Designing an antibody Fv against a Granulicella KH domain protein

The target is a KH domain-containing protein from Granulicella sp. dw_53: MNDIQIIVDWMDSLIQVLVDYPKDVFVKALPTSEGFTLSVIVNPVDTEKLIGREGSNAEALQQLLVEVGMVKNLKLSLDIEGQQAPQENAVR

The starting Fv, numbered sequentially along each chain: VH: QVQLVQSGAEVKKPGSSVKVSCKASGGTLSGYFISWVRQAPGQGLEWMGGIIPTLGFINYAQKFQGRVTITADESTSTAYMELSSLRSEDTAVYYCARANWRSVRTFLNDVWGQGTMVTVSS VL: QSVLTQPPSVSGAPGQRVTISCTGGNSNTGKRMFVHWYQQLPGAAPKLLIYGNDKRPSGVPDRFSGSQSGTSASLAITGLQADDEADYYCQSEDNVNLPGFFGGGTQLTVL

Predicted structure:
């Protein structure tokens, strides 16, 4: 199992613990120029809970993912579907 | 309106290789996932691999790993698929398709090339 | 089984409703499957019909709809017309790869 598959499975499991409908969690790695964006889909009722007040939970998850990525020499970012309309998969 | 225009039909002998081109007209390949899909006569669609030209990201179906090479030239808005060590079972129509891949909810692969017939016979 | 399974054929009369199933293996038990549907008319290239399980591209009539539950997805066609006679393919995504593999295809006959 390669590193990105392990990271995706880990993030999926972590998010399952954080939501009311874990069976609806889906995490997918989307390539970028420098690494991957992990795109996350949850049940719509879980979206605001997962993001947290002023994005605090999403930011904490992002910070943890960045640190995991640095250990593996992968530039990783998190995108929770429903935070913004169109999404970019390439780093600016 | 964007169109994907593919190179013409080819007749090849077993053991040779073929390189099919796919040019975007009225649009671009930049920022898109370009898939190669083949269809043998009377058979279903078979994904061979794809490329995101802007990223240089390439992914091959396991069945074709080692025989297929997918490349792109962004300056000409053209993608290429080369299949080597041809056999009679490689006789098929080969399609390219362009898709937006940025999110599972925004994935949209609605532009296909016209197809390229490759016939492998001795 | 890791391939997508579709019935080889379905049929219906004009005006009726038909459904086409697309069942993935159990490789991601308890996780959502994301499925795209394509229509291929005789002699033509495939055309995207449904993406992301249930989204319709511009120009696709709302009598075409998609749904998903668990490891199974479904395409429904209501108000069946003669022009719907075609082959239909599903395609799914996995966690780390972009969409690749297709189902075996379903031939729809309008009686």
């Amino acid at each position: 199992m390669n590193d990105i598959q392990i990271i995706v499975d880990w993030m999926d499991s972590l998010i399952q613990v954080l939501v009311d409908y874990p069976k609806d969690v889906f995490v997918k790695a989307l390539p970028t120029s420098e690494g991957f964006t992990l795109s996350v889909i949850v049940n719509p009722v879980d979206t605001e809970k997962l993001i947290g007040r002023e994005g605090s939970n999403a930011e904490a998850l992002q910070q943890l993912l960045v640190e995991v990525g640095m250990v593996k020499n992968l530039k990783l970012s998190l995108d929770i579907e429903g935070q913004q309309a169109p999404q970019e998969n390439a780093v600016r | 309106q964007v169109q994907l225009v593919q190179s013409g039909a080819e007749v090849k002998k077993p053991g040779s290789s073929v390189k099919v081109s796919c040019k975007a007209s009225g649009g671009t390949l930049s920022g898109y996932f370009i898939s190669w899909v083949r269809q043998a006569p009377g058979q279903g669609l078979e994904w061979m691999g794809g490329i995101i030209p802007t990223l240089g990201f390439i992914n091959y179906a396991q069945k074709f790993q080692g025989r297929v090479t997918i490349t792109a030239d962004e300056s000409t808005s053209t993608a290429y698929m080369e299949l080597s060590s041809l056999r009679s079972e490689d006789t098929a129509v080969y399609y390219c398709a362009r898709a937006n891949w940025r999110s599972v909810r925004t994935f949209l692969n609605d532009v296909w090339g016209q197809g390229t017939m490759v016939t492998v016979s001795s | 089984q890791s391939v997508l399974t579709q019935p080889p054929s379905v049929s219906g009369a004009p005006g009726q409703r038909v459904t086409i199933s697309c069942t993935g293996g159990n490789s991601n038990t308890g996780k959502r499957m994301f499925v795209h549907w394509y229509q291929q008319l005789p002699g033509a290239a495939p055309k995207l019909l449904i993406y992301g399980n249930d989204k319709r591209p511009s120009g696709v009539p709302d009598r075409f709809s998609g749904s998903q539950s668990g490891t199974s997805a479904s395409l429904a066609i209501t108000g069946l017309q003669a022009d719907d006679e075609a082959d239909y393919y599903c395609q799914s995504e996995d966690n780390v790869n972009l969409p690749g593999f297709f189902g075996g295809g379903t031939q729809l006959t309008v009686l």

All structures and binding outcomes here are computed predictions, not measurements.

1. Heavy-chain W101Y leaves predicted target engagement comparable to the start. In CDR-H3, tryptophan rests against target Pro31, while the smaller tyrosine only grazes Leu30 and Pro31. Light-chain Asn97 also loses its backbone hydrogen bond to target Lys28. These losses seem to cost little, but the starting Fv remains the working design.

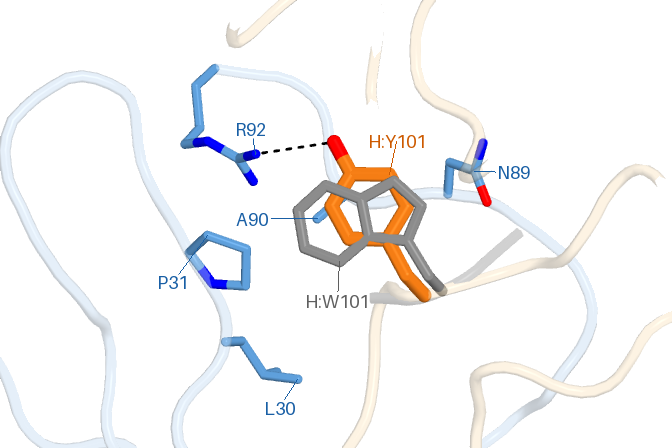
Heavy-chain W101Y, old side chain gray and new orange, with target Leu30, Pro31, Asn89, Ala90 and Arg92 in blue. Each close-up shows one of several predicted models, with close polar atoms joined by dashes; a bond that most other predictions lack is treated as absent in the text.

2. Taken together, heavy-chain R102N and light-chain R32E appear to strongly disfavor predicted binding. The heavy-chain arginine only brushes target Leu30, while the light-chain one, in CDR-L1, lies against Asp24. The mutant cannot be placed reliably. Glutamate beside an aspartate may be repelled, though neither replacement is tested alone.

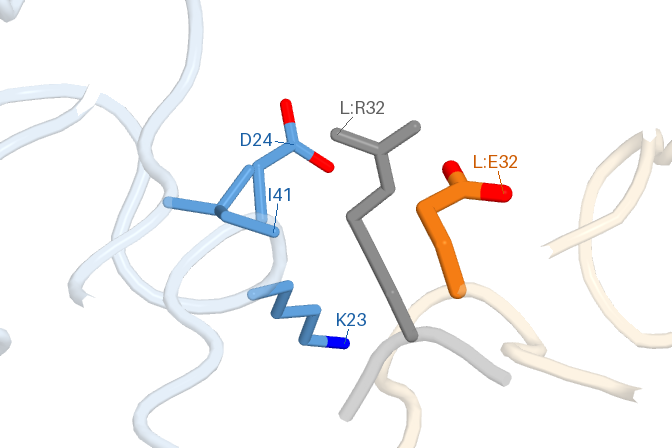
Light-chain R32E with target Lys23, Asp24 and Ile41.

3. With heavy-chain F57H and light-chain L98M, interaction with the target is expected to be disfavored. The original residues, in CDR-H2 and CDR-L3, both touch target Pro31. A proline ring may suit them better than polar histidine and flexible methionine, but no dependable model of the complex emerges.

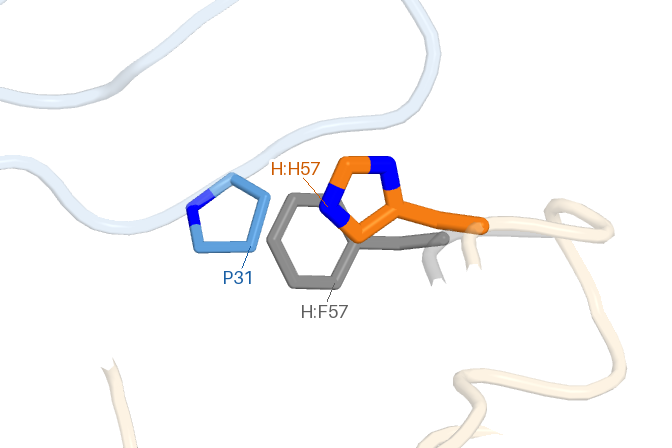
Heavy-chain F57H with target Pro31.

4. The modelled grip of the heavy-chain T106E mutant tightens, and it becomes the working design. Neither threonine nor glutamate at this CDR-H3 position touches the target consistently, so direct contacts do not explain the gain.

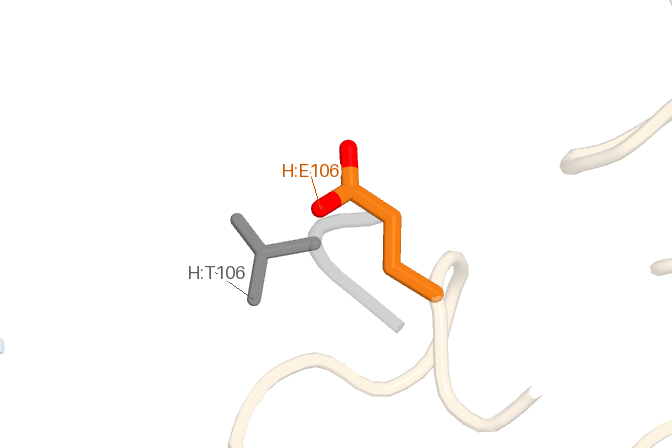
Heavy-chain T106E, with no target residue near enough to draw.

5. Light-chain N95D/L98F brings a large predicted loss in complex formation. In CDR-L3, Asn95 touches target Val8 and hydrogen-bonds to the backbone of Val27 and Ala29, while Leu98 lies against target Lys28 and Pro31. The mutant finds no convincing orientation. The new charge, the bulkier ring or both could be responsible.

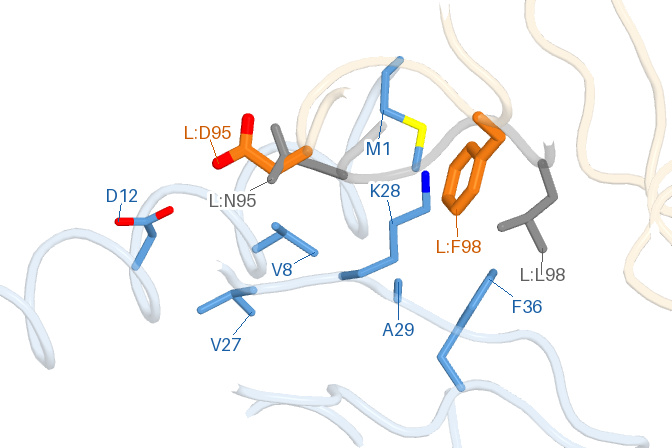
Light-chain N95D/L98F with target residues including Val8, Asp12, Val27, Lys28 and Ala29.

6. Heavy-chain F57Y reduces predicted engagement relative to the working design. Tyrosine leaves target Pro31 to contact Asn2 and Ile4, hydrogen-bonding to Asn2. Heavy-chain Ile52 picks up target Pro31 and Phe36, and heavy-chain Leu55 trades target Pro31, Thr32 and Ser33 for Gly35. The new hydrogen bond apparently does not repay this rearrangement.

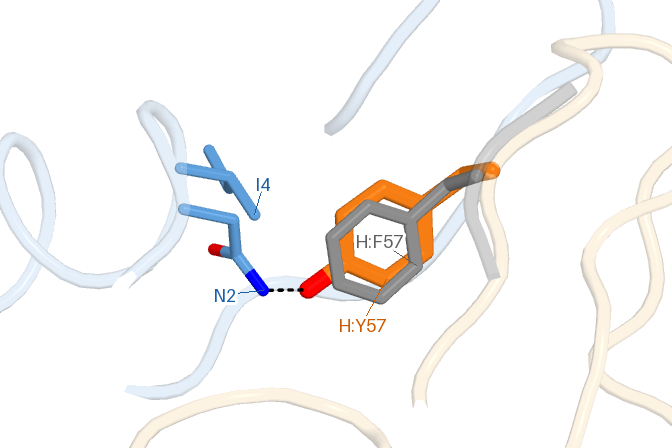
Heavy-chain F57Y with target Asn2 and Ile4.

7. On its own, heavy-chain L55K is predicted to disfavor binding sharply. This CDR-H2 leucine covers target Pro31, Thr32 and Ser33, where a strand runs into a loop. With lysine, the Fv has no trustworthy placement, perhaps because burying a charge there is costly.

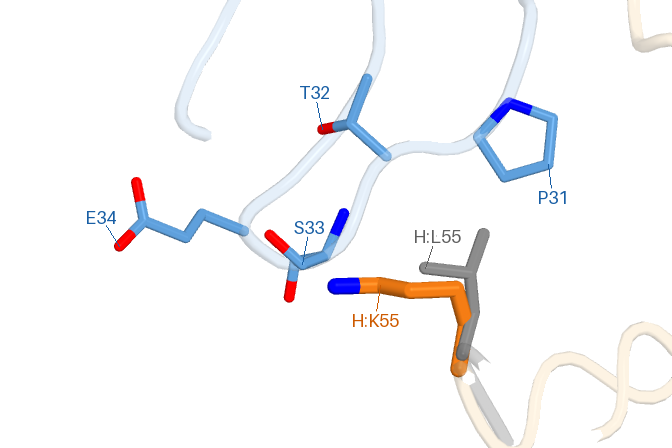
Heavy-chain L55K with target Pro31, Thr32, Ser33 and Glu34.

8. Under light-chain R32K/N95Y, the computed interaction is less favorable. Lys32 still meets target Asp24 but lacks arginine's backbone hydrogen bond with Lys23. Tyr95 keeps target Val8 and Ala29 and adds Gln5, but gives up the hydrogen bond to Val27. Either replacement could account for the decline.

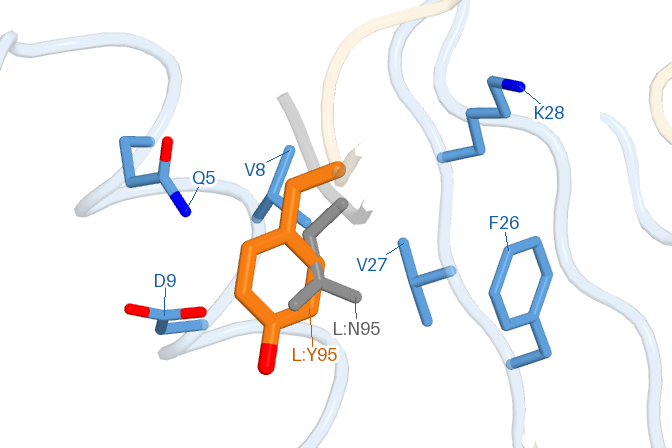
Light-chain N95Y with target residues including Gln5, Val8 and Val27.

9. With heavy-chain L55A and light-chain L98Y, the predicted grip loosens. Alanine loses leucine's hold on target Pro31 through Ser33, probably for lack of reach. Tyrosine leaves target Pro31 and only skims Lys28. Heavy-chain Trp101 also comes off that proline, and the arrival of heavy-chain Ile52 does not seem to compensate.

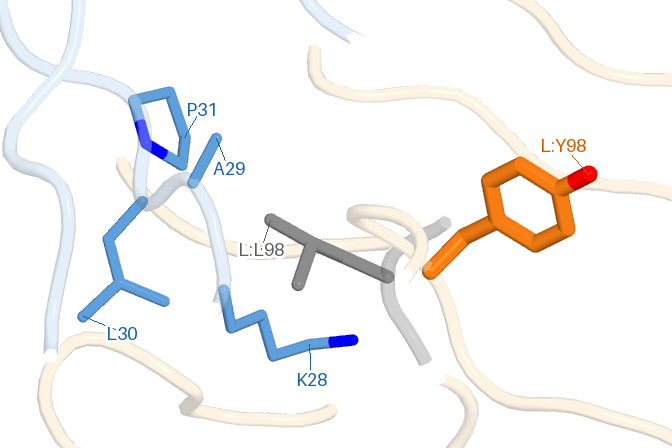
Light-chain L98Y with target Lys28, Ala29, Leu30 and Pro31.

10. Heavy-chain W101I with light-chain D94H means a loss in modelled complex formation. The broad tryptophan ring spans target Leu30 and Pro31 in the working design, whereas isoleucine hardly reaches Leu30. Histidine drops the backbone hydrogen bond to target Lys28 for glancing contact with Gln5 and Phe26. Both losses may contribute.

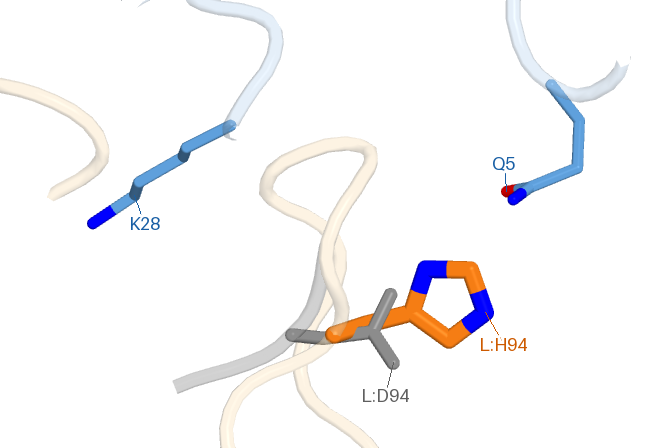
Light-chain D94H with target Gln5 and Lys28.

11. Light-chain N95K gives predicted engagement comparable to the working design and is not kept. Lysine retains contact with target Val8 and the backbone-to-backbone hydrogen bond with Ala29, which needs no particular side chain. The bond to target Val27 disappears, suggesting it is dispensable here.

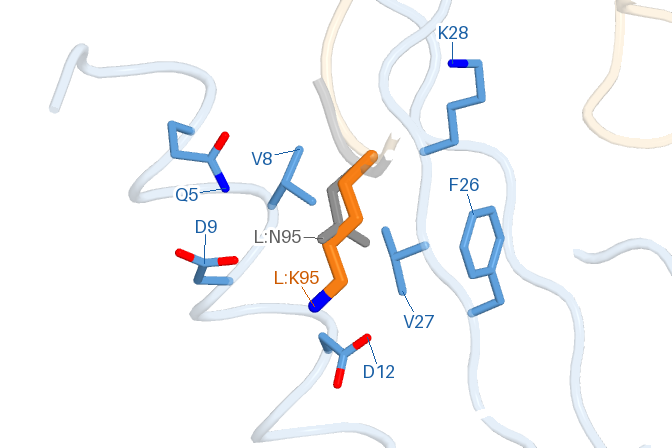
Light-chain N95K with target residues including Val8, Asp9, Asp12 and Val27.

12. As a set, heavy-chain L55Q/R105Y and light-chain D94N appear to disfavor binding in the model. Gln55 hydrogen-bonds to the target backbone at Thr32 and Gly35, but Tyr105 loses target Ile41, and Asn94 loses the bond to target Lys28. Heavy-chain Phe57 and Trp101 and light-chain Leu98 all leave target Pro31. New polar contacts again seem a poor trade for that packing.

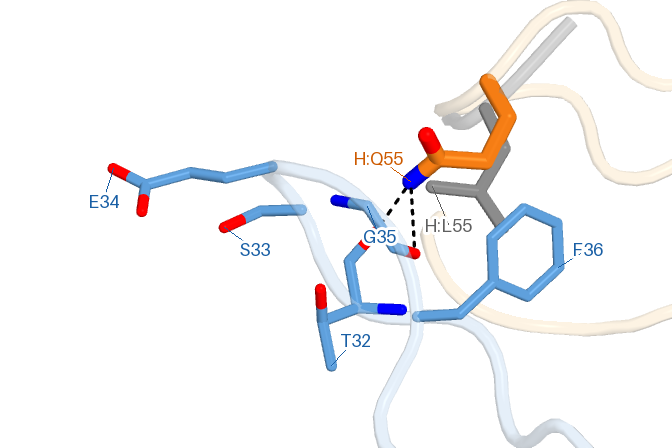
Heavy-chain L55Q with target Thr32 through Phe36.

13. With heavy-chain S103T/F107D and light-chain F34I, interaction is expected to be favored, and all three join the working design. Thr103 preserves serine's hydrogen bond to target Glu81, Asp107 makes no lasting contact, like the phenylalanine before it, and Ile34 keeps target Phe26 while releasing Ile41. Heavy-chain Val104 leaves target Phe26, but heavy-chain Arg105 gains packing against target Glu81, and light-chain Arg32 bonds to the backbone of target Asp24. The benefit may be indirect, and no single replacement can claim it.

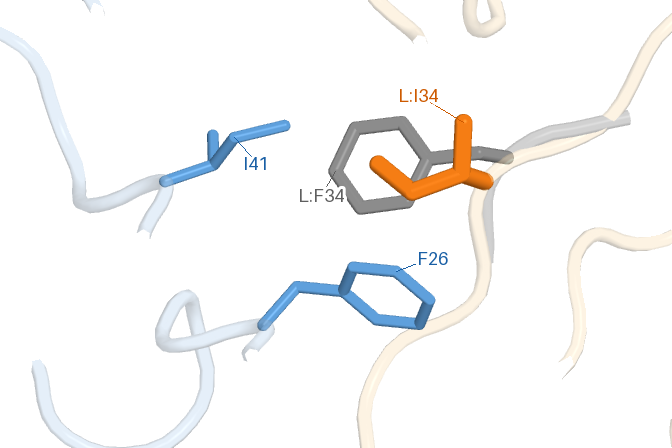
Light-chain F34I with target Phe26 and Ile41.

14. The predicted grip of heavy-chain V104P/R105L tightens, and both replacements are carried forward. Proline keeps target Ile41 and lets go of Lys28. Leucine lies against target Ile41 and Glu81, without arginine's hydrogen bond to the Glu81 backbone, and heavy-chain Trp101 gains contact with target Leu30. Proline may stiffen CDR-H3 while leucine suits the nonpolar isoleucine, though their effects cannot be separated.

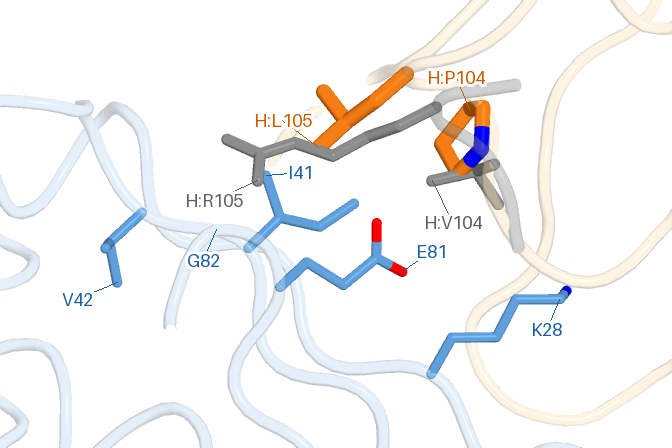
Heavy-chain V104P/R105L with target Lys28, Ile41, Val42, Glu81 and Gly82.

15. For heavy-chain T103R with light-chain E93L/V96I, the computed consequence is a loss in complex formation. Arg103 turns a hydrogen bond with target Glu81 into a salt bridge, and Ile96 adds Ile4 on the target helix. However, Leu93 cannot keep glutamate's salt bridge to target Lys28. The Fv shifts, and light-chain Arg32 loses its bond to target Asp24 and its packing against Val25 and Phe26. These losses plausibly outweigh the gains.

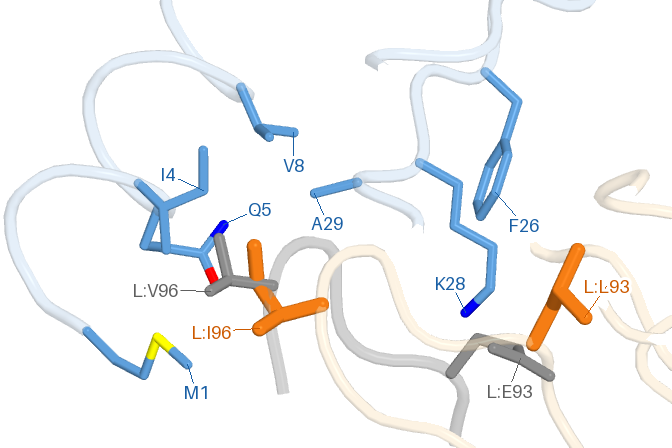
Light-chain E93L/V96I with target residues including Ile4, Gln5, Val8, Phe26 and Lys28.

16. Heavy-chain N109M with light-chain D94G/N95K greatly reduces predicted engagement. Heavy-chain position 109 has no stable contact before or after. Gly94 loses the backbone bond to target Lys28, Lys95 loses the bond to target Val27, and the Fv moves. Since N95K was tolerated in an earlier working design, suspicion falls on glycine loosening CDR-L3, although this mutant does not isolate it.

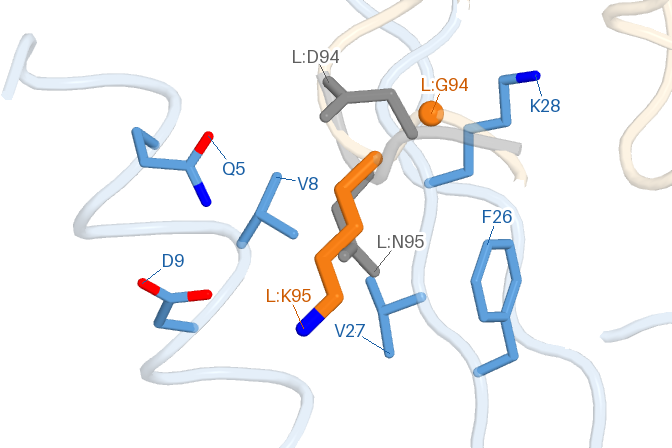
Light-chain D94G/N95K with target residues including Phe26, Val27 and Lys28.

17. Together, heavy-chain F57I and light-chain E93T/L98Q are predicted to disfavor binding heavily. They replace two nonpolar partners of target Pro31 and the glutamate paired with target Lys28. No reliable complex emerges, so disruption of those sites is only a likely explanation.

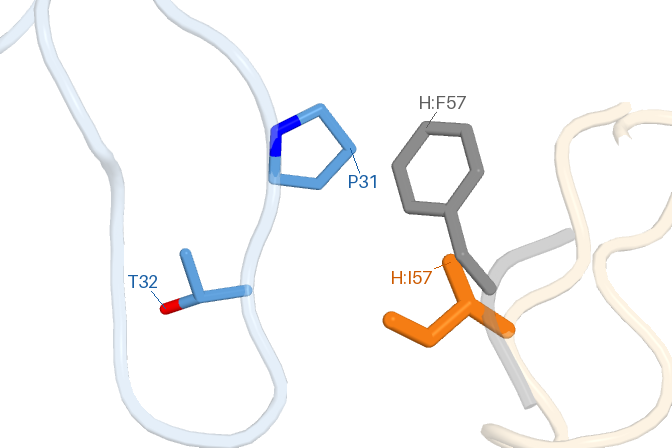
Heavy-chain F57I with target Pro31 and Thr32.

The best design is mutant 14, carrying heavy-chain S103T/V104P/R105L/T106E/F107D and light-chain F34I. Its predicted binding is far better than that of the starting Fv, with moderate confidence in the interface.

Its sequence: VH: QVQLVQSGAEVKKPGSSVKVSCKASGGTLSGYFISWVRQAPGQGLEWMGGIIPTLGFINYAQKFQGRVTITADESTSTAYMELSSLRSEDTAVYYCARANWRTPLEDLNDVWGQGTMVTVSS VL: QSVLTQPPSVSGAPGQRVTISCTGGNSNTGKRMIVHWYQQLPGAAPKLLIYGNDKRPSGVPDRFSGSQSGTSASLAITGLQADDEADYYCQSEDNVNLPGFFGGGTQLTVL

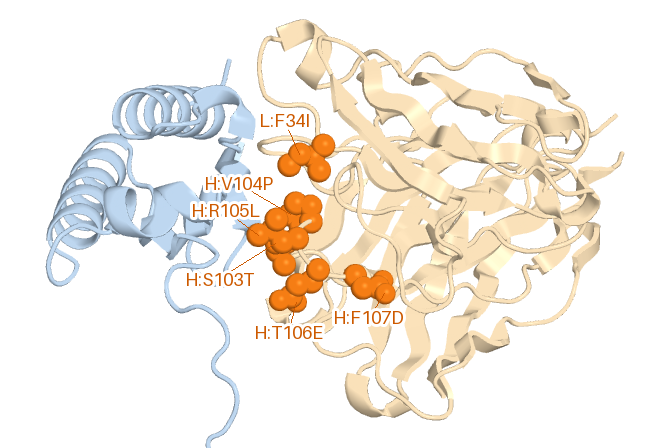
The final complex, target pale blue and Fv pale orange, with side chains changed from the start as orange spheres.

The predictions favor a nonpolar cluster around target Pro31, formed by heavy-chain Leu55, Phe57 and Trp101 (where tyrosine is tolerated) and light-chain Leu98. They also favor nonpolar heavy-chain Pro104 and Leu105 against target Ile41, with a small hydroxyl side chain at heavy-chain 103 for target Glu81. Acidic residues at heavy-chain 106 and 107 accompany gains without steady contacts, though only the first is tested alone.

On the light chain, the favored design uses Arg32 and Ile34 to cover target Asp24 through Phe26, acidic Glu93 to pair with target Lys28, and nonpolar Val96 to meet the target helix. The backbones of light-chain Asp94, Asn95 and Asn97 hydrogen-bond to target Lys28 and Ala29.

The predictions argue against lysine at heavy-chain 55 and tyrosine at heavy-chain 57. Less directly, the combined mutants caution against an acid at light-chain 32, against replacing light-chain Glu93, Asp94 or Leu98, and against trading the packing around target Pro31 for new hydrogen bonds.